User: The target is a bacterial bifunctional deaminase-reductase C-terminal domain-containing protein.

Target sequence: MKVILSMAISVNGIIATKEGSEDFLPHGNWIQFVKLVNKVGCFIWGRKTYEAVIRWEGDYLNDLKDAKKIIISHADLELKEGFTLAHSPEEALGKLENEGFKEVILTGGSTNNSEFAKRGLIDEVIFDINSVVIGEGIPVFAPANFEMKLKLVSMEKIDDNIQELRYKVLK

Starting nanobody, numbered sequentially along the chain: DVQLVESGGGLVQPGGSLRLSCAASESTISDYILAWYRQGPGEQRELVAVILSSGSTDYADSVKGRFTISRDNAKNMVYLLMSNLRPEDTAVYYCNRFNGEPWGQGTQVTVSS

Predicted structure:
């Protein structure tokens, strides 16, 4: 099972303000995520990411309706229709393997990203870097004891405000 | 499956413009992510433009600033407005759901002086 971390970040690696706002991220970041998820067929969010997205105004989830959607939480949760609960990274990946998936998109949040990193489960990293610096906010990886060495695979300018870096994780 | 039929192709001179149309026949398109693809002689099919159900759009680098994808959900239509056409744009153009199958016959666009 190949795990691809895909995150929209500020230049200094921030994914949300302290209040959980992503308003500094252009709408183009959502388009890139939707394209990637619909190509791969499945994604994983942590609980806080799920809770944030279901509060967004508009029908953002409609563009993801055909994807397998896994939410990781240690606690039992009541989820909206179409989402599947898992209690750990290993359980989430096991469910996807049992359904025949070969790849999955991991897209936050900060704690969930670090849980995968600590377990050495991340194989590729895609950063959509937005032309903004956020002085204080939620980092792409919550502080934890791990190191991931990366090899740059490609760089692409998406538009005037977004550049995309793709990395392979060196194991 | 959504059945989509492409039209509007033809022969055009470099620098010219064409508007391609894509009609859905038995299904509403309002909930789908829709895309235009193209396949040149001896090439693989490539994504040209995509439009989300929300109306947000994205384009291949080779066509940015020259092509515009749009949709009319009430008429079950998707369009590709192509401007400043180049010989390299010569291809069969296909409309489909993003990553969908099956493919239609497409519509030929030929850019030649």

Expert: Every structure and effect here is computed, by comparing predicted interfaces, rather than measured.

User: What does S56L/T57I do to the nanobody?

Expert: It gives a predicted gain and becomes the working design. In CDR2, Ser56 hydrogen-bonds to the target's His27 and rests against Ile31. Leu56 gives up that bond but packs against His27, Trp30 and Ile31, a largely nonpolar helical surface that plausibly suits it. Position 57 only grazes the target's Ile31, before and after.

Nearby, the binder's Ser53 and Ser54 add hydrogen bonds to the target's Asp63, while its Asp31 and Asp58 lose theirs to Lys65 and Gln32, respectively. This candidate alone cannot divide the credit between the two mutations.

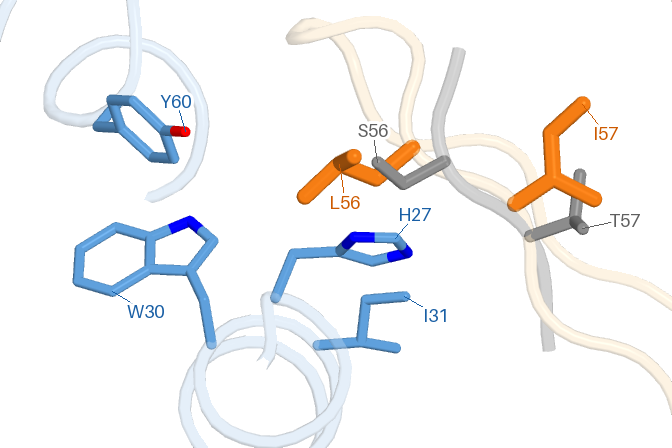
S56L/T57I beside the target's His27, Trp30, Ile31 and Tyr60, with old side chains gray, new ones orange and target residues blue. Here and below, any dashes link polar atoms that lie close in one sampled model; some don't hold up in repeat predictions, and the text doesn't count them.

User: What about D31N, in CDR1?

Expert: The prediction is essentially unchanged, so the working design stays. The binder's Asp31 lies against the target's Lys65, and Asn31 does the same. Removing a negative charge beside a lysine might seem costly, but the two form no salt bridge in the model.

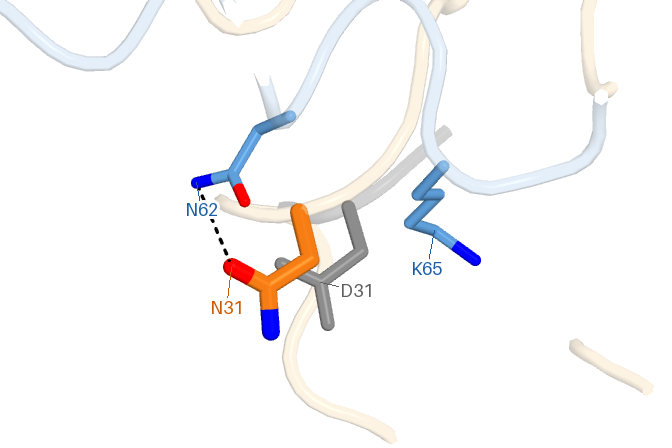
D31N with the target's Asn62 and Lys65.

User: How does I33Q fare?

Expert: It brings a large predicted loss and is dropped. Ile33, in CDR1, packs against the target's Asp63, whereas with Gln33 the nanobody has no reliable placement. A flexible, polar amide may be a poor substitute for compact hydrocarbon here, even beside a charged target residue.

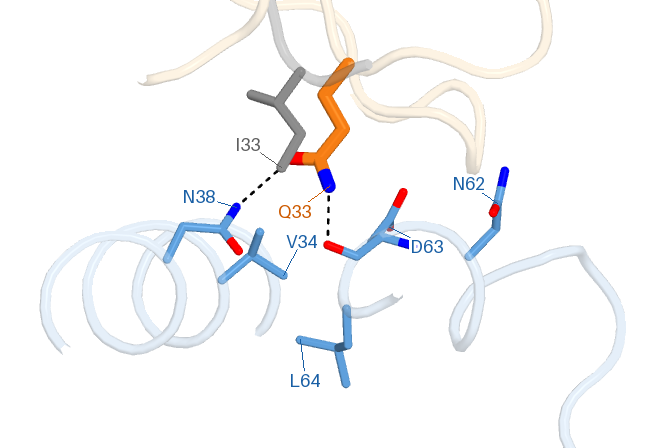
I33Q near the target's Val34, Asn38, Asn62, Asp63 and Leu64.

User: And D31T/L56M together?

Expert: There is no appreciable predicted change, and neither is kept. The binder's Thr31 still leans on the target's Lys65. Met56 covers the same target residues as leucine, His27, Trp30 and Ile31, and also reaches Tyr60. Meanwhile Asn99, in CDR3, loses its hydrogen bond to the backbone of the target's Asn38. Touching an extra residue need not improve a design.

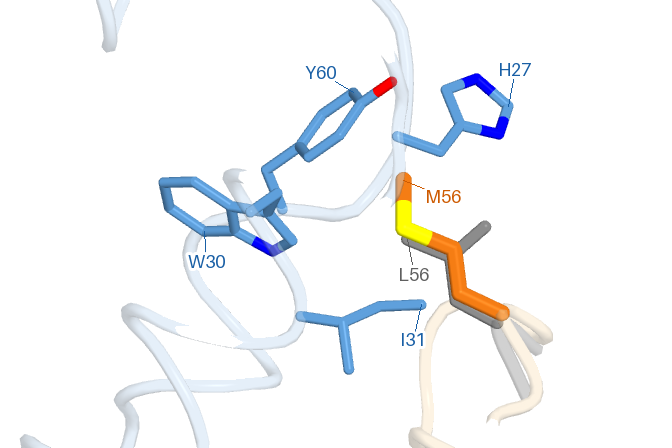
L56M among the target's His27, Trp30, Ile31 and Tyr60.

User: What happens with S54A?

Expert: The candidate comes out level in the prediction, so Ser54 stays. This CDR2 serine hydrogen-bonds to the target's Asp63 through both backbone and side chain, while alanine hardly meets it. The binder's Ser53 also loses its bond to the Asp63 backbone. However, its Asp31 and Asp58 regain bonds to the target's Lys65 and Gln32, which may compensate.

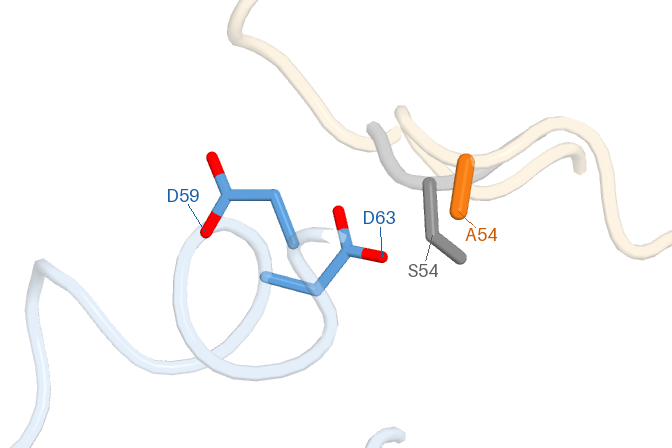
S54A with the target's Asp59 and Asp63.

User: What does L52H do?

Expert: A large predicted loss rules it out. Leu52, in CDR2, sits against the target's Ile31, Val34 and Asp63, and the histidine variant yields no dependable binding position. Two of those neighbors are purely aliphatic, so a flat, polar ring probably matches them poorly in both shape and chemistry.

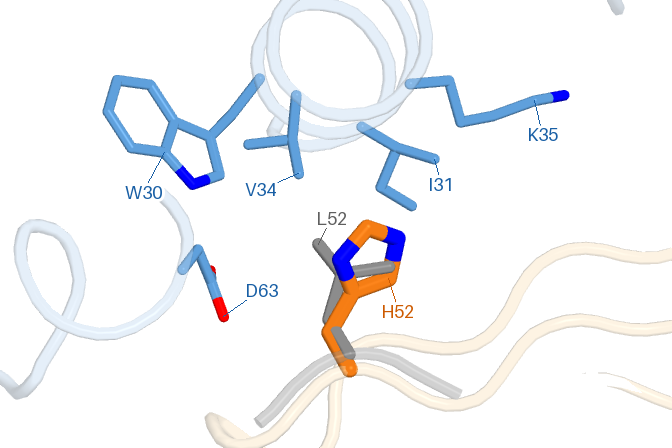
L52H laid onto the earlier design's pose, with the target's Trp30, Ile31, Val34, Lys35 and Asp63.

User: How about L52I/S53R?

Expert: The pair produces a large predicted loss and is discarded. In the working design, Leu52 packs on the target's Ile31, Val34 and Asp63, and Ser53 hydrogen-bonds to Asp63. The candidate cannot be placed with confidence. Arginine could in principle pair with that aspartate, but it is bulky and the target's Lys65 is nearby. Either mutation could be responsible on this evidence.

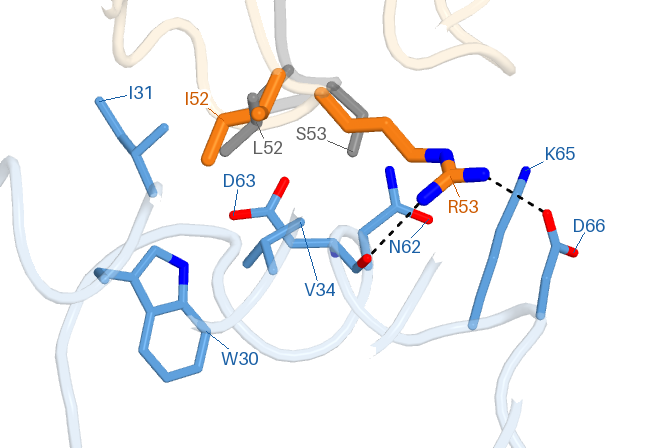
L52I/S53R near the target's Trp30, Ile31, Val34, Asn62, Asp63, Lys65 and Asp66.

User: What comes of D31E/I33T/S53P?

Expert: The result is a predicted loss, and the working design stands. The original residues contact the target's Lys65, from position 31, and Asp63, from 33 and 53; the variant's placement is uncertain. Proline has neither the backbone NH nor the hydroxyl with which serine donates hydrogen bonds, and threonine offers less nonpolar surface than isoleucine. Both are plausible costs, but no mutation is isolated.

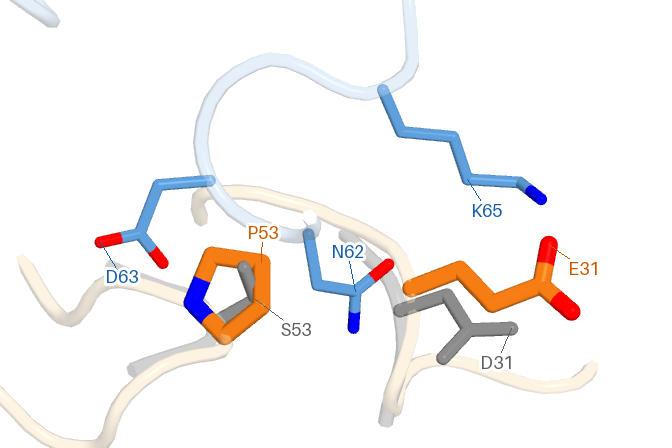
D31E and S53P beside the target's Asn62, Asp63 and Lys65.

User: What if L56S restores the original serine?

Expert: That causes a large predicted loss, so leucine stays. Leu56 packs against the target's His27, Trp30 and Ile31; with serine, too small and polar to cover them well, no convincing complex emerges. Since the binder's Ile57 is still present, this suggests that the first gain depends on Leu56.

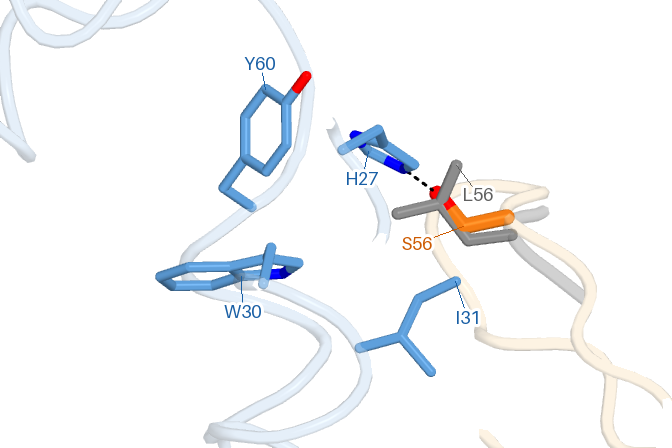
L56S with the target's His27, Trp30, Ile31 and Tyr60.

User: And S30D/L56I?

Expert: It is set aside after a large predicted loss. Ser30, in CDR1, only brushes the target's Asn62, while Leu56 covers His27, Trp30 and Ile31. The variant has no trustworthy pose. Isoleucine branches closer to the backbone and may fit that surface badly, or the new charge at 30 may be unwelcome; this candidate cannot tell which.

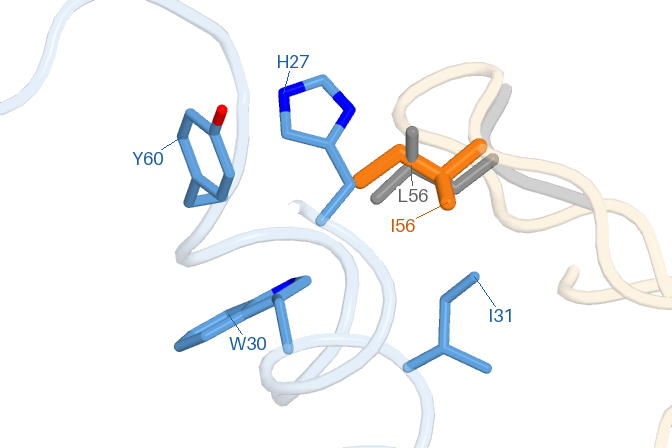
L56I next to the target's His27, Trp30, Ile31 and Tyr60.

User: What does L52I do alone?

Expert: It is neutral in the prediction and is not adopted. Ile52 meets the same target residues as leucine: Ile31, Val34 and Asp63. The binder's Asp31 swaps packing on the target's Lys65 for a backbone hydrogen bond, and Ser53 loses its bond to the Asp63 backbone. Position 52 thus accepts either aliphatic shape, which points to Arg53, alone or in combination, as the trouble in L52I/S53R.

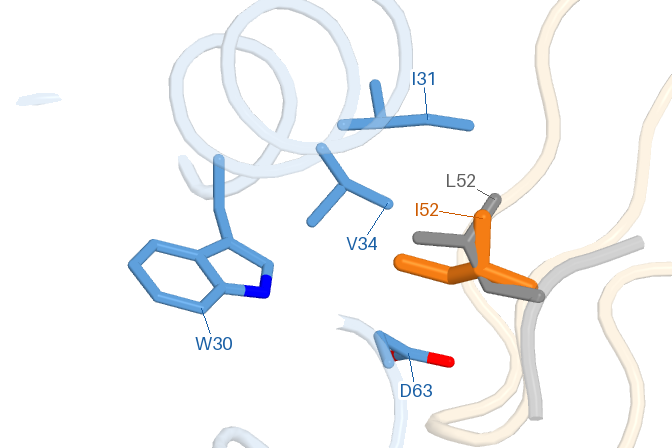
L52I against the target's Trp30, Ile31, Val34 and Asp63.

User: How does D31S compare?

Expert: Neither a gain nor a loss is predicted, so aspartate remains. The binder's Ser31 keeps the contact with the target's Lys65, though Asn99 loses its bond to the backbone of the target's Asn38. Position 31 appears indifferent among small polar side chains.

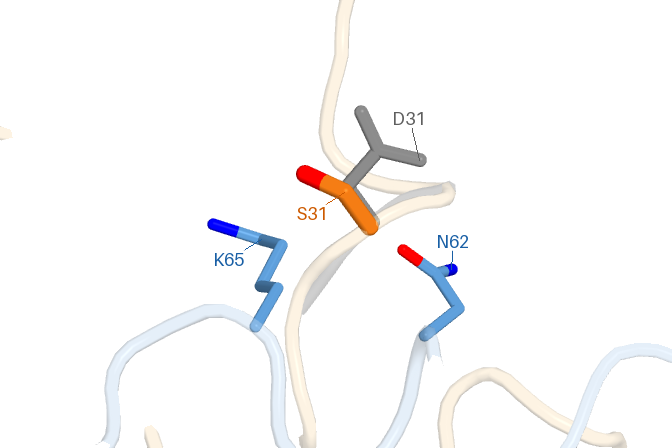
D31S near the target's Asn62 and Lys65.

User: What about N99Q, in CDR3?

Expert: The prediction holds steady, and Asn99 stays. Asparagine hydrogen-bonds to the backbone of the target's Asn38 and packs against Lys39. Glutamine, one carbon longer, keeps only the packing, so that bond seems to contribute little.

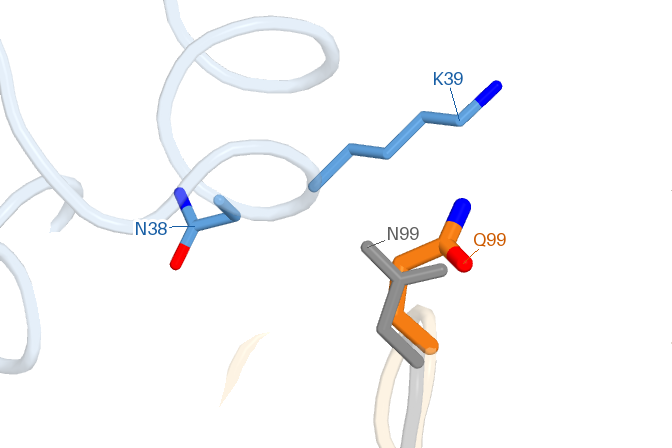
N99Q with the target's Asn38 and Lys39.

User: And L56M on its own?

Expert: It makes no real predicted difference and is not carried forward. Met56 again adds the target's Tyr60 to His27, Trp30 and Ile31, and the binder's Asn99 again loses its bond to Asn38. A long, flexible nonpolar side chain apparently serves this surface about as well as leucine.

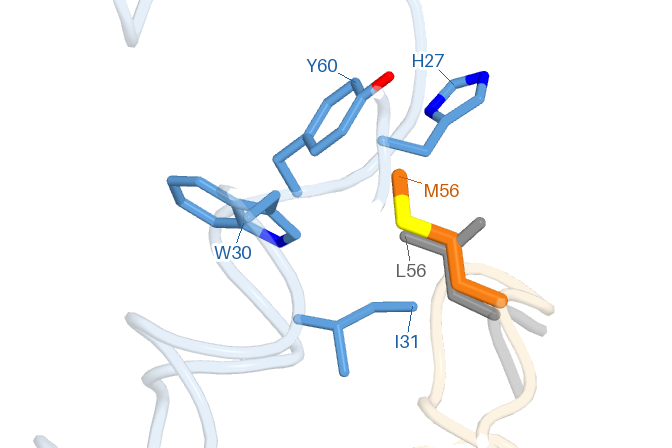
L56M alongside the target's His27, Trp30, Ile31 and Tyr60.

User: What does S53I do?

Expert: It delivers a large predicted gain and joins the working design. Ser53 makes several hydrogen bonds to the target's Asp63. Ile53 keeps only the one from its own backbone, but now packs against the target's Asn62 and Lys65. The binder's Ser54 also settles against the target's Tyr60, while Asn99 loses its bond to Asn38.

Polar residues have nonpolar parts, such as lysine's carbon chain. Covering these is probably worth more than the bonds of a serine hydroxyl, which water can also satisfy.

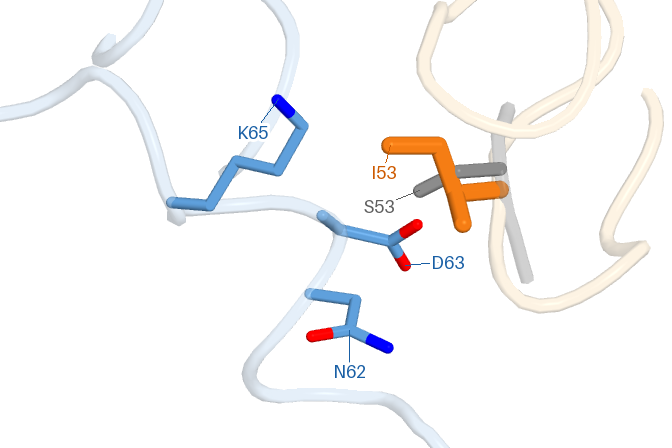
S53I among the target's Asn62, Asp63 and Lys65.

User: With Ile53 in place, what does D31N do?

Expert: It leaves the prediction about where it is, and the working design is unchanged. The binder's Asp31 now hydrogen-bonds to the target's Lys65 through its backbone. Asn31 does likewise, as expected of a bond that does not use the side chain.

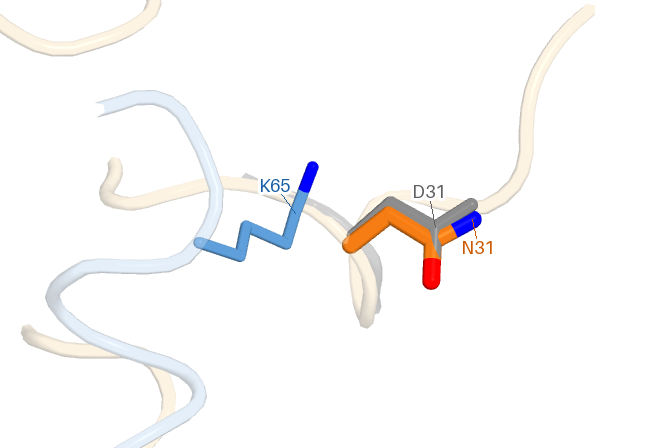
D31N beside the target's Lys65.

User: How does T28P/D31N/F98L fare?

Expert: Together they make a predicted gain, and all three are carried forward. Position 28, in CDR1, has no lasting target contact as threonine or proline. Asn31 retains the backbone bond to the target's Lys65. In CDR3, Phe98 packs against the target's Lys35 and Asn38, and the smaller Leu98 against Lys35 only.

These contacts do not explain the gain. D31N is neutral alone, so proline may stiffen the loop or leucine may fit more comfortably, but neither is tested separately.

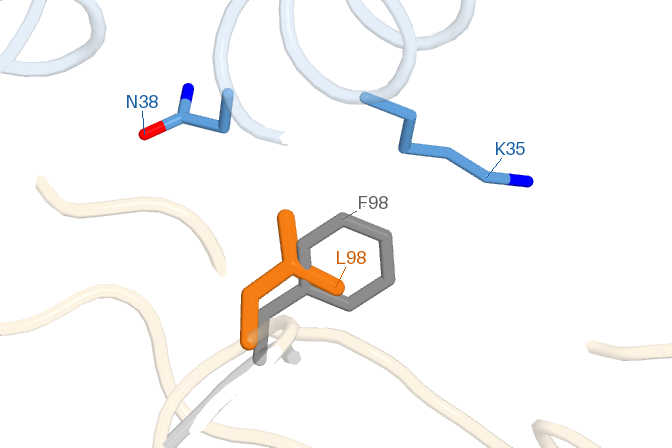
F98L with the target's Lys35 and Asn38.

User: What about I33L?

Expert: A predicted gain follows, making this the working design. The binder's Ile33 packs against the target's Asp63, whereas Leu33 lies against Val34 and Asn38. The binder's Leu98 now reaches Asn38 too, and Asn99 hydrogen-bonds to it. Moving the branch point outward seems to give this side chain a better nonpolar partner in Val34 and help seat CDR3 against the helix.

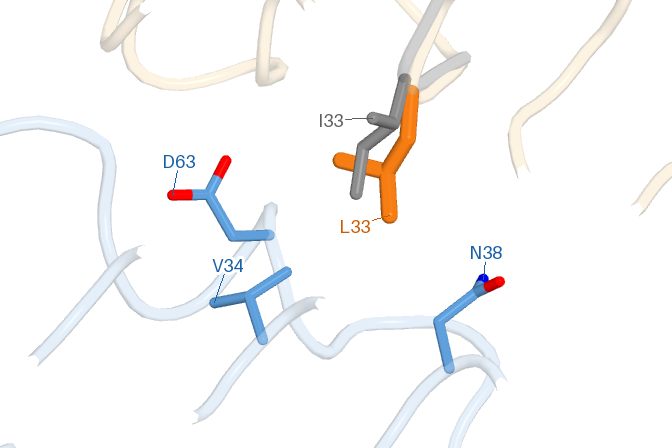
I33L near the target's Val34, Asn38 and Asp63.

User: Which design is best overall, and what does this target want from a binder?

Expert: The best is that last candidate, with T28P/D31N/I33L/S53I/S56L/T57I/F98L. It shows a large predicted gain over the start, and its interface is modelled with confidence.

Final sequence: DVQLVESGGGLVQPGGSLRLSCAASESPISNYLLAWYRQGPGEQRELVAVILISGLIDYADSVKGRFTISRDNAKNMVYLLMSNLRPEDTAVYYCNRLNGEPWGQGTQVTVSS

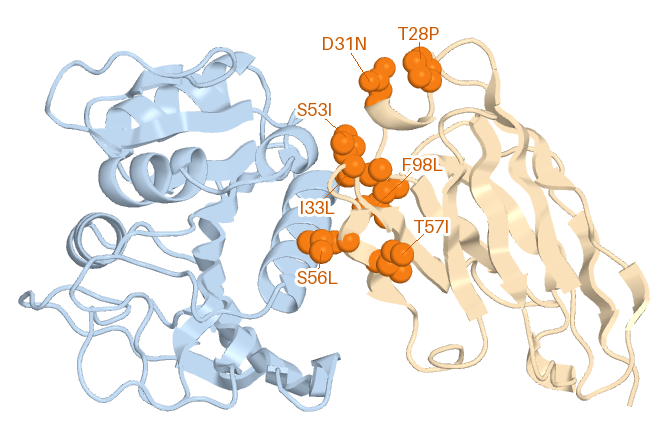
The final complex, with the target pale blue, the binder pale orange and side chains that differ from the start as orange spheres.

The predictions favor aliphatic side chains at four binder positions, three of them in CDR2. Position 56 takes leucine or methionine against the target's His27, Trp30, Ile31 and Tyr60. Position 52 takes leucine or isoleucine against Ile31, Val34 and Asp63. Position 53 does best with isoleucine, which covers Asn62 and Lys65 while its backbone bonds to Asp63. In CDR1, position 33 prefers leucine, against Val34 and Asn38.

Around these, the binder's Leu98 packs on the target's Lys35 and Asn38, and its Asp58 forms a salt bridge with Lys35, though that bridge's value is untested. The hydrogen-bonding positions 31, 54 and 99 tolerate modest substitutions.

The predictions argue against putting polar residues at the packing positions, specifically Gln33, His52 and Ser56. Arg53, Pro53, Thr33, Glu31, Asp30 and Ile56 also warrant caution, though they appear only in losing combinations. Overall, the modelled interface rewards well-fitted nonpolar packing more than additional hydrogen bonds.